Redesigning a minibinder against a polymerase nucleotidyl transferase domain

The target was a polymerase nucleotidyl transferase domain-containing protein from Bacteroidota, possibly one domain of a larger chain. Its site combined a helical surface, bearing aromatic and aliphatic side chains, with neighboring strands and loops that carried several aspartates.

Target sequence: MKEIQKHQEDIVAACKKYKVSSLYAFGSVTREDFSKQSSDIDLLVVFQPIDLLDYSDNYFDLLFVLQGIFNRKVDLVTEKSLKNPYFIEEINKTKQLIYAEAS

Starting minibinder, 92 residues: MSRDLREELRAALERAYRRAEESYERADDEAAQRFYNSVIEAFGIALRAVDGGSEEDLIRMARRMRDFPRADAASEFMREQEEVFEELLRSR

Predicted structure:
Amino acid sequence: MKEIQKHQEDIVAACKKYKVSSLYAFGSVTREDFSKQSSDIDLLVVFQPIDLLDYSDNYFDLLFVLQGIFNRKVDLVTEKSLKNPYFIEEINKTKQLIYAEAS
Amino acid sequence: MSRDLREELRAALERAYRRAEESYERADDEAAQRFYNSVIEAFGIALRAVDGGSEEDLIRMARRMRDFPRADAASEFMREQEEVFEELLRSR
């Protein structure tokens, strides 16, 4: 989580720009065994209600921006794509909130 | 014969999506599995949106597919995809 916290302001700005409802970290970035030099960043995103074309645009723009922020590969996962029950269980066990839109 | 950008893009997305699924099933390390899962996710999102956009939206989508982030574990796959989407864009 320290790697996430270093960039908190930039991440929040990106989330607001691309209409994110919530963003979570999961996997190795949440653990002590995270390698700052080699580990990918695993993120789960939930977007605000937007149409499919905007969803596609915002997904990719957010992905590219986050890779720039972290200077490494980001795996950006959505709830709609979660089909594998083992993967879903792993995410739910480890996920930690990074951003939530103000209500 | 000139092909519709939407039809060409849909076909390219479907092929890449299926190849990513196959590669995910065959992957023998975590880095490769995570990469192919990210391709399945991203290209699946684009595939769901391809029917709703204007030609400008489709060109933008094709550029994003061409420029999709690379991973060392799947560099050959990404090189192939870059070539596919580059060729699709070249005719535009």
């Amino acid at each position: 989580m320290k790697e996430i916290q270093k960039h908190q302001e930039d991440i929040v700005a990106a989330c607001k720009k691309y209409k994110v409802s919530s963003l979570y970290a999961f996997g190795s970035v949440t653990r002590e065994d995270f390698s700052k030099q080699s580990s990918d960043i695993d993120l789960l995103v939930v977007f605000q209600p937007i149409d499919l074309l905007d969803y596609s645009d915002n997904y990719f723009d957010l992905l590219f921006v986050l890779q720039g922020i972290f200077n490494r590969k980001v795996d950006l996962v959505t709830e709609k794509s979660l089909k594998n029950p083992y993967f879903i269980e792993e995410i739910n066990k480890t996920k930690q909130l990074i951003y939530a839109e103000a209500s | 014969m000139s092909r519709d950008l939407r039809e060409e893009l849909r076909a390219a997305l479907e092929r890449a999506y299926r190849r990513a699924e196959e590669s995910y099933e065959r992957a023998d390390d975590e880095a490769a599995q995570r990469f192919y899962n990210s391709v399945i996710e991203a290209f699946g999102i684009a595939l769901r949106a391809v029917d709703g956009g204007s030609e400008e939206d489709l060109i933008r989508m094709a550029r994003r597919m061409r420029d999709f982030p690379r991973a060392d574990a799947a560099s050959e796959f990404m090189r192939e995809q870059e070539e596919v989407f580059e060729e699709l864009l070249r005719s535009r």

All structures here were computed, so read every effect on binding as a prediction rather than a measurement. The starting binder met the target through its second and third helices. Each trial changed binder residues in the best design so far, which at first was the starting design.

1. The changes were A49->I + M61->S. In helix 2, A49 had rested against the target's L52, while M61 in helix 3 had grazed the target's S56. What the pair produced, in the prediction, was much weaker binding, and it was dropped. No reliable bound arrangement emerged. Isoleucine may have crowded a tight spot, or serine may have removed support from helix 3.

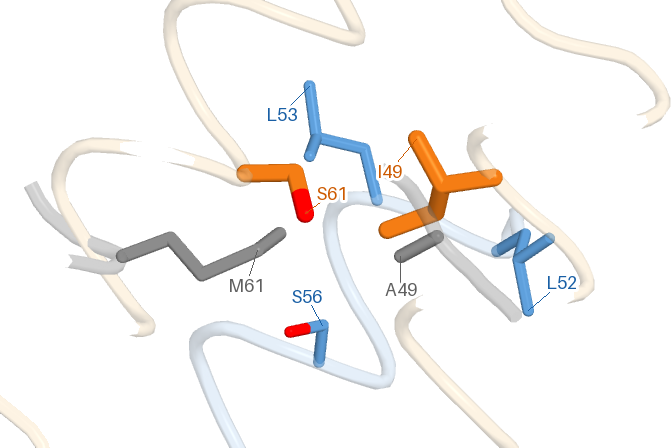
A49->I + M61->S near the target's L52, L53 and S56, with old side chains in gray, new ones in orange and target residues in blue. The close-ups each come from a single predicted structure, whose polar contacts are dashed; the description keeps to bonds found in a majority of the models.

2. Next came A42->E + R64->H. A42 in helix 2 had touched the target's Y59 and F60. R64 in helix 3 had lain against the target's F60 and F64 and formed salt bridges with its D57 and D61. With both changes included, the binder was predicted to fall far below the starting design, which was kept. The model could not place the variant confidently. A carboxylate against aromatic rings and a lost positive charge beside two aspartates were both plausible causes.

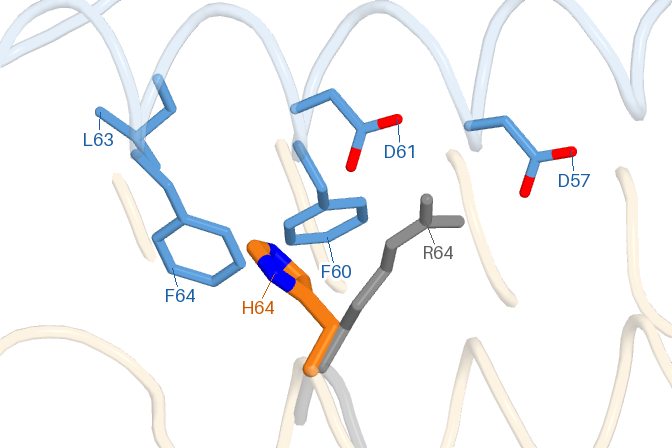
R64->H, with the variant overlaid on the earlier design's pose, near the target's D57, F60, D61, L63 and F64.

3. This trial combined S38->R + R64->K. S38 in helix 2 had only brushed the target's D75, whereas R64 held its two salt bridges and aromatic contacts. Computationally, the variant bound favorably compared with the starting design and became the best design so far. R38 formed salt bridges with the target's D40 and D75, and K64 retained both of arginine's bridges and its contact with the two rings. Extra positive charge at an acidic patch was a likely explanation, although neither change was tested alone.

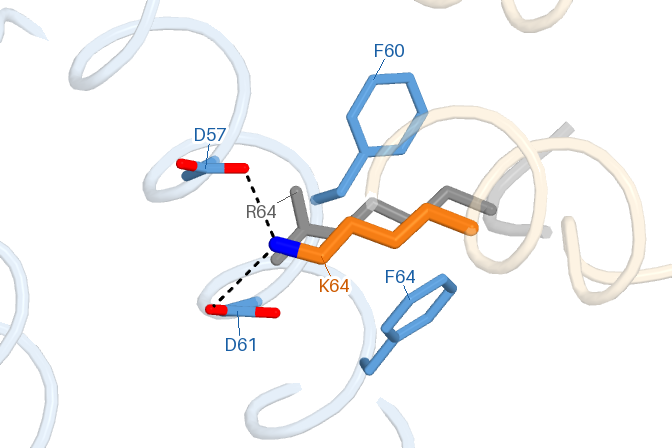
R64->K beside the target's D57, F60, D61 and F64.

4. The changes were R34->H + K64->R. R34 in helix 2 had paired with the target's D42 and D75, and K64 with the target's D57 and D61. Adopting them was predicted to give a poorer binder than the best design so far, so they were left out. H34 barely reached the target's D75, while R64 kept both bridges and the binder's Y24 gained a hydrogen bond to the target's N84. The shorter, mostly uncharged histidine was the likelier culprit.

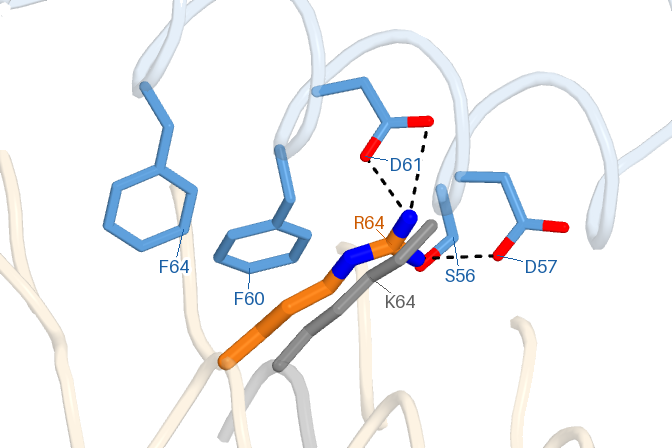
K64->R beside the target's S56, D57, F60, D61 and F64.

5. R34->E reversed the charge of the arginine that bridged the target's D42 and D75. Applied to this binder, it was predicted to be detrimental and was discarded. Both bridges vanished, and E34 sat close to the target's D75, where repulsion probably added to the loss.

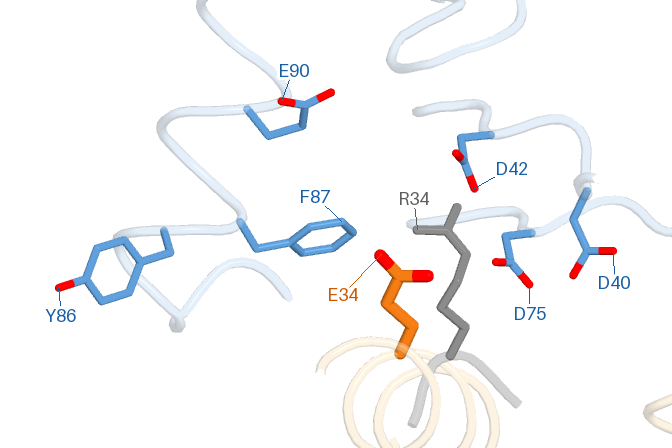
R34->E near the target's D40, D42, D75, Y86, F87 and E90.

6. K64->D replaced the lysine linking the target's D57 and D61. The modeled result was weaker binding, and lysine stayed. D64 still touched the target's F60 and F64 but faced the like charge of its D61. The binder's D57 also lay near the target's D57. Ring contact alone apparently could not make up for unfavorable charges.

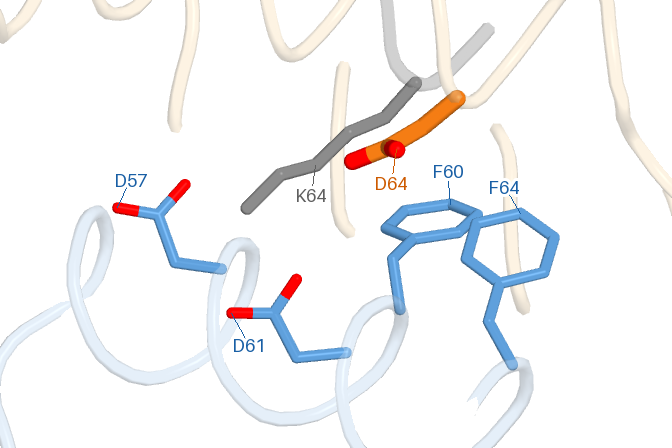
K64->D beside the target's D57, F60, D61 and F64.

7. I45->T altered a helix 2 residue nestled against the target's Y55, S56 and Y59. With threonine included, the binder was expected to underperform the best design so far, so isoleucine remained. T45 no longer reached the target's Y59. The binder's E41 also lost its hydrogen bond to the target's T78 backbone, and K64 lost contact with the target's F64. A smaller, more polar side chain seemed to loosen the fit beyond its own position.

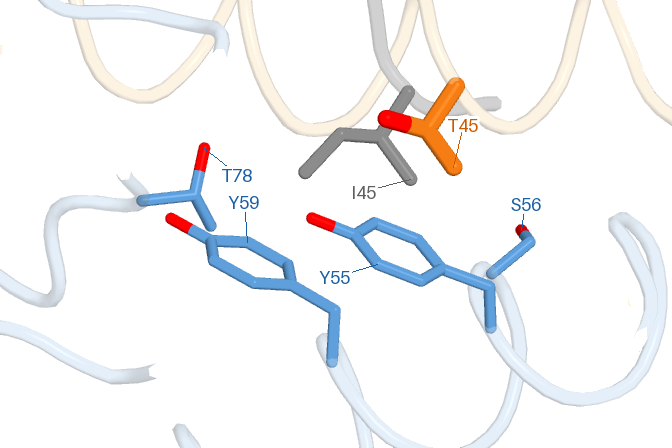
I45->T among the target's Y55, S56, Y59 and T78.

8. A49->S added a hydroxyl to the alanine resting on the target's L52. Computationally, this binder compared very unfavorably with the best design so far and was set aside. S49 hydrogen-bonded to the target's L52 backbone and touched its L53. That bond may not have repaid the cost of taking a hydroxyl out of water among leucines, though the contacts did not explain so large a drop.

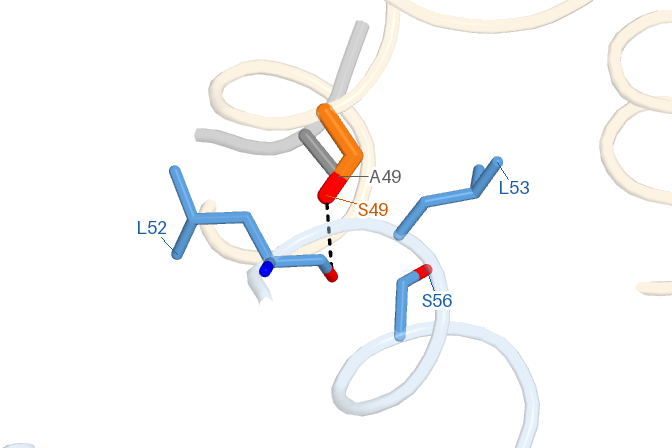
A49->S beside the target's L52, L53 and S56.

9. F68->I + R70->E changed two helix 3 residues. F68 had pressed against the target's F60 and L63, and R70 had skimmed the target's K73. Had these gone ahead, predicted binding would have fallen far below that of the best design so far, which stood. I68 only grazed the target's F60 and F64, while E70 made a backbone hydrogen bond to its K73. On the binder's helix 2, R34 and R38 each lost a salt bridge and E41 a hydrogen bond. Removing the ring may have unseated the interface, but the charge reversal could also have contributed.

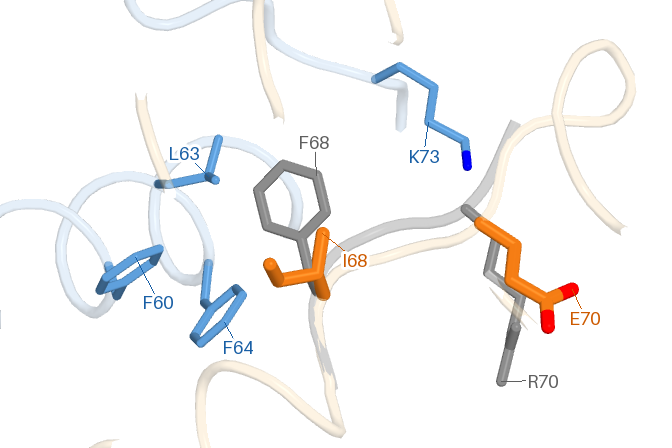
F68->I + R70->E near the target's F60, L63, F64 and K73.

10. The changes were N37->R + K64->V. N37 in helix 2 had leaned on the target's F87, and K64 had bridged the target's D57 and D61. Together they were predicted to be highly detrimental and were not kept. No trustworthy complex was obtained. Valine could not supply lysine's salt bridges, consistent with trial 6, but the effect of R37 remained unknown.

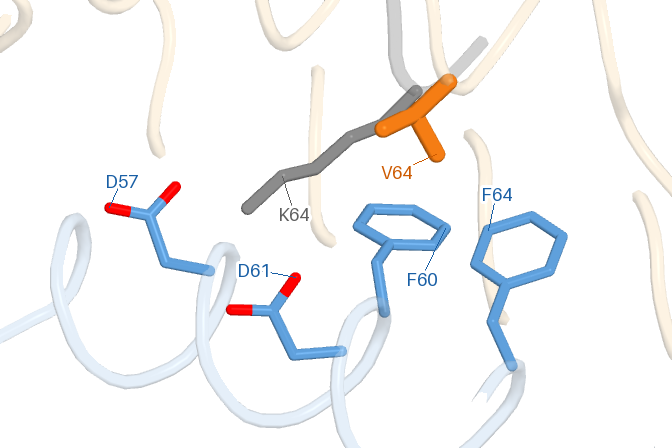
K64->V beside the target's D57, F60, D61 and F64.

11. E30->I + N37->L made helix 2 more hydrophobic. E30 had lacked a stable target contact, and N37 had touched the target's F87. What they produced was essentially unaltered predicted binding, so the best design so far stayed. I30 found no lasting partner and L37 touched the same ring, suggesting that the added hydrophobic surface went largely unused.

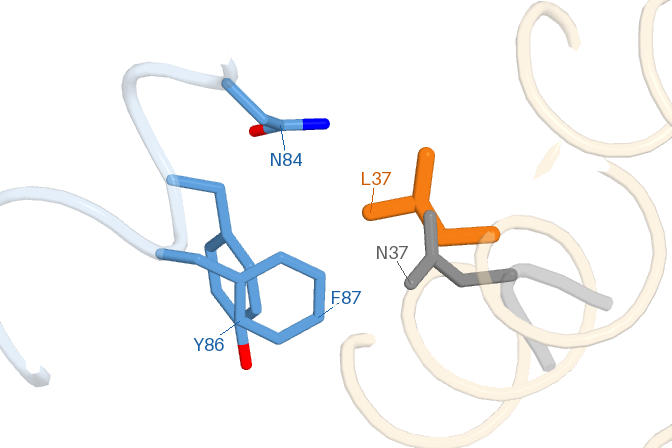
N37->L near the target's N84, Y86 and F87.

12. D67->Y enlarged a helix 3 residue that had just reached the target's F64. With tyrosine included, the binder was predicted to trail the best design so far by a wide margin, and it was dropped. Y67 lay against the target's F64, and the binder's D72 gained a salt bridge to the target's K73. These added contacts did not explain the loss.

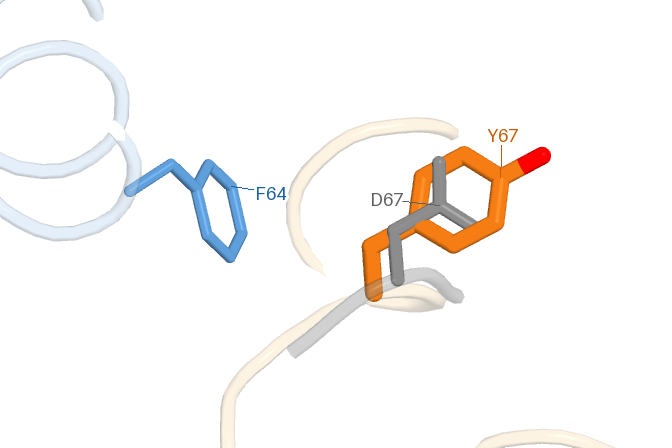
D67->Y beside the target's F64.

13. A71->I enlarged a helix 3 alanine that had grazed the target's K73. Computationally, the variant bound more favorably and became the best design so far. I71 settled against the target's F64 and Q67, while the binder's D67 gained contact with the target's F64 and D72 paired with the target's K73. The binder's R38 lost its bridge to the target's D40, and P69 left the target's L63 and F64. Better coverage of the hydrophobic patch probably outweighed those losses.

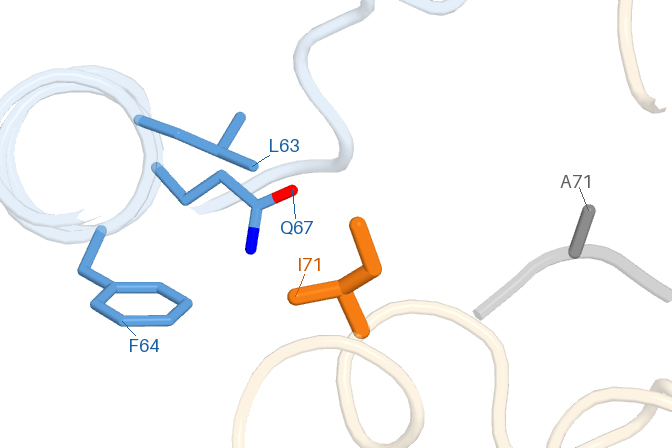
A71->I, with the old binder overlaid on the new pose, near the target's L63, F64 and Q67.

14. Next came R34->K + M65->L. R34 now bridged only the target's D42, and M65 in helix 3 touched the target's F60. If adopted, the pair was expected to match the best design so far, and it was not carried forward. K34 traded the bridge for contact with the target's F87, and L65 kept methionine's ring contact. Both substitutions preserved side-chain character, which may explain their tolerance.

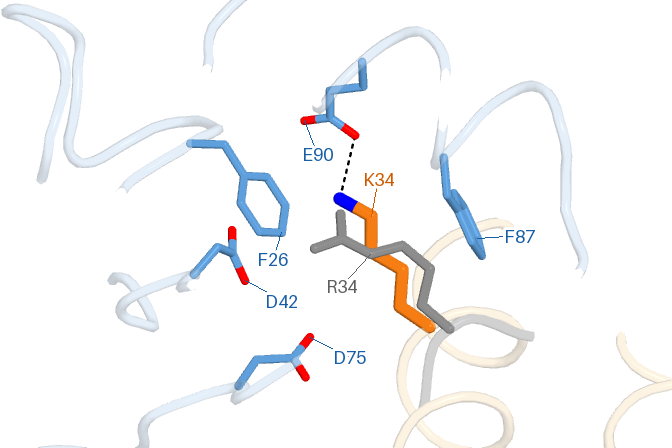
R34->K near the target's F26, D42, D75, F87 and E90.

15. The changes were R34->K + E41->I. R34 had paired with the target's D42, while E41 in helix 2 had hydrogen-bonded to the target's T78 and touched its S81. In this binder they were predicted to be severely detrimental and were discarded. The variant had no dependable docked position. Since K34 had been tolerated in trial 14, suspicion fell on isoleucine, whose side chain cannot form hydrogen bonds.

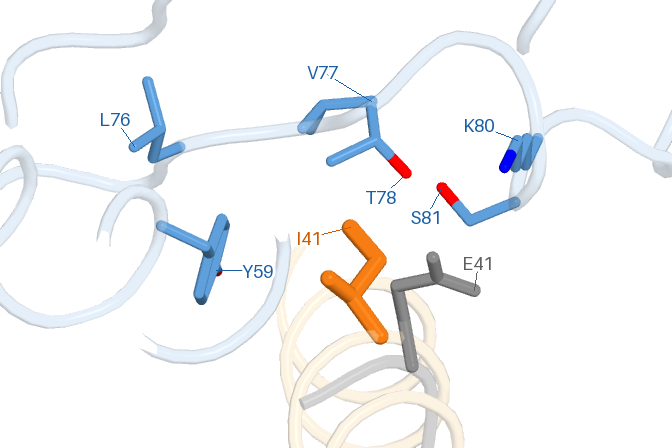
E41->I near the target's Y59, L76, V77, T78, K80 and S81.

16. This trial combined R34->K + D72->Y. R34 had bridged the target's D42, and D72, in a binder loop, had bridged the target's K73. The predicted result was tighter binding, making this the best design so far. K34 both paired with the target's D42 and touched its F87. Y72 lay against the target's K73 and hydrogen-bonded to its D75. Tyrosine may have helped by replacing a negative charge near acidic residues with a ring and a donor, although it was never tested without K34.

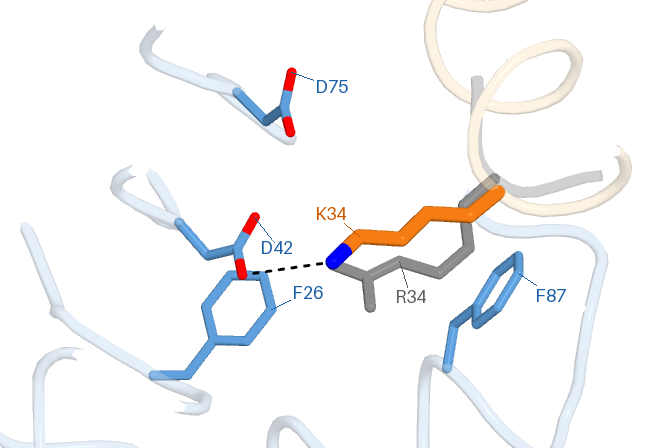
R34->K near the target's F26, D42, D75 and F87.

17. A42->G removed the methyl group touching the target's F60. With glycine included, the binder was predicted to track the best design so far closely, and alanine was retained. G42 only brushed the target's Y59 and F60, so the methyl apparently contributed little.

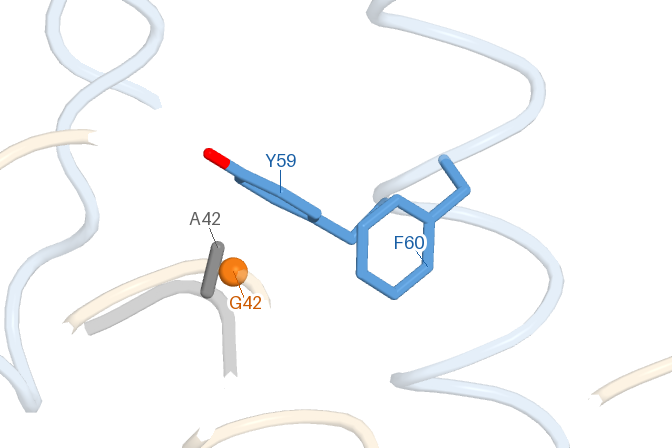
A42->G beside the target's Y59 and F60.

18. The changes were E41->I + D67->R. E41 had touched the target's V77, T78 and S81, hydrogen-bonding to both the side chain and backbone of T78. D67 had rested on the target's F64. Computationally, the variant bound far less favorably than the best design so far and was rejected. I41 touched the target's Y59, V77 and S81 without those bonds, and R67 stayed on its F64. The binder's Y24, I45 and Y72 gained contacts, but A49 left the target's L52 and F68 left its F60. The lost hydrogen bonds fitted trial 15, yet trial 12 also made a larger residue at 67 suspect.

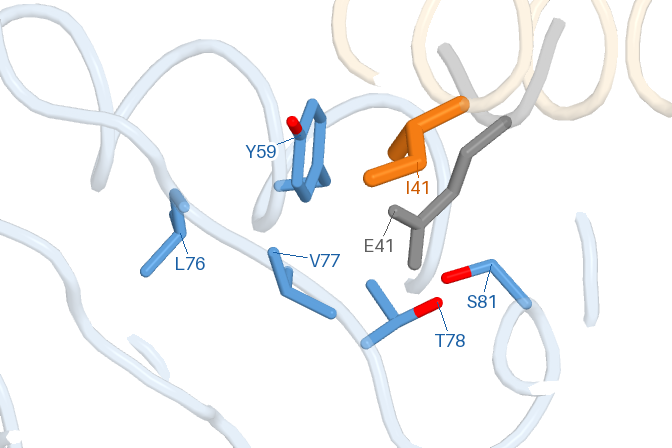
E41->I near the target's Y59, L76, V77, T78 and S81.

The overall best design came from trial 16 and carried R34->K + S38->R + R64->K + A71->I + D72->Y. It had a confidently modeled interface and was predicted to bind far better than the starting design.

Final sequence: MSRDLREELRAALERAYRRAEESYERADDEAAQKFYNRVIEAFGIALRAVDGGSEEDLIRMARKMRDFPRIYAASEFMREQEEVFEELLRSR

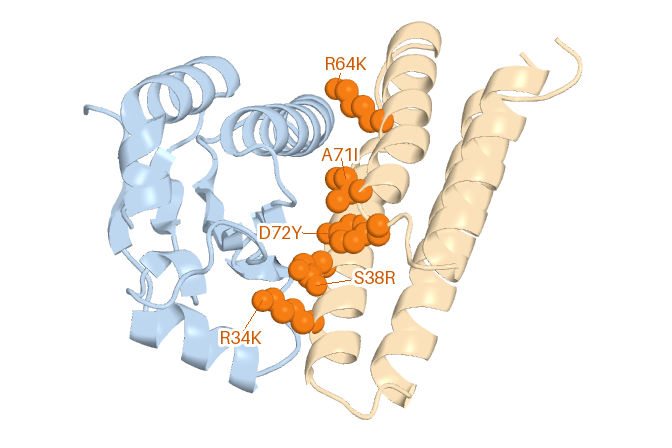
The final complex, with the target in pale blue, the binder in pale orange and side chains that differ from the start as orange spheres.

The predictions favored a binder that met this target's aspartates with long, positive side chains: lysine or arginine at 34 for the target's D42, arginine at 38 for its D75, and lysine at 64 for its D57 and D61. They also favored nonpolar cover, with the binder's I45 on the target's Y55 and Y59, A49 on its L52, F68 on its F60 and L63, and I71 on its F64. The preferred design added hydrogen bonds from the binder's E41 to the target's T78 and from Y72 to the target's D75.

The models argued against acidic residues at binder positions 34 and 64, threonine at 45, serine at 49 and tyrosine at 67. Isoleucine at 41, 49 or 68 also looked risky, though each was tried only alongside another change. Extra hydrophobicity at 30 and 37 brought no predicted gain, and position 42 tolerated either alanine or glycine.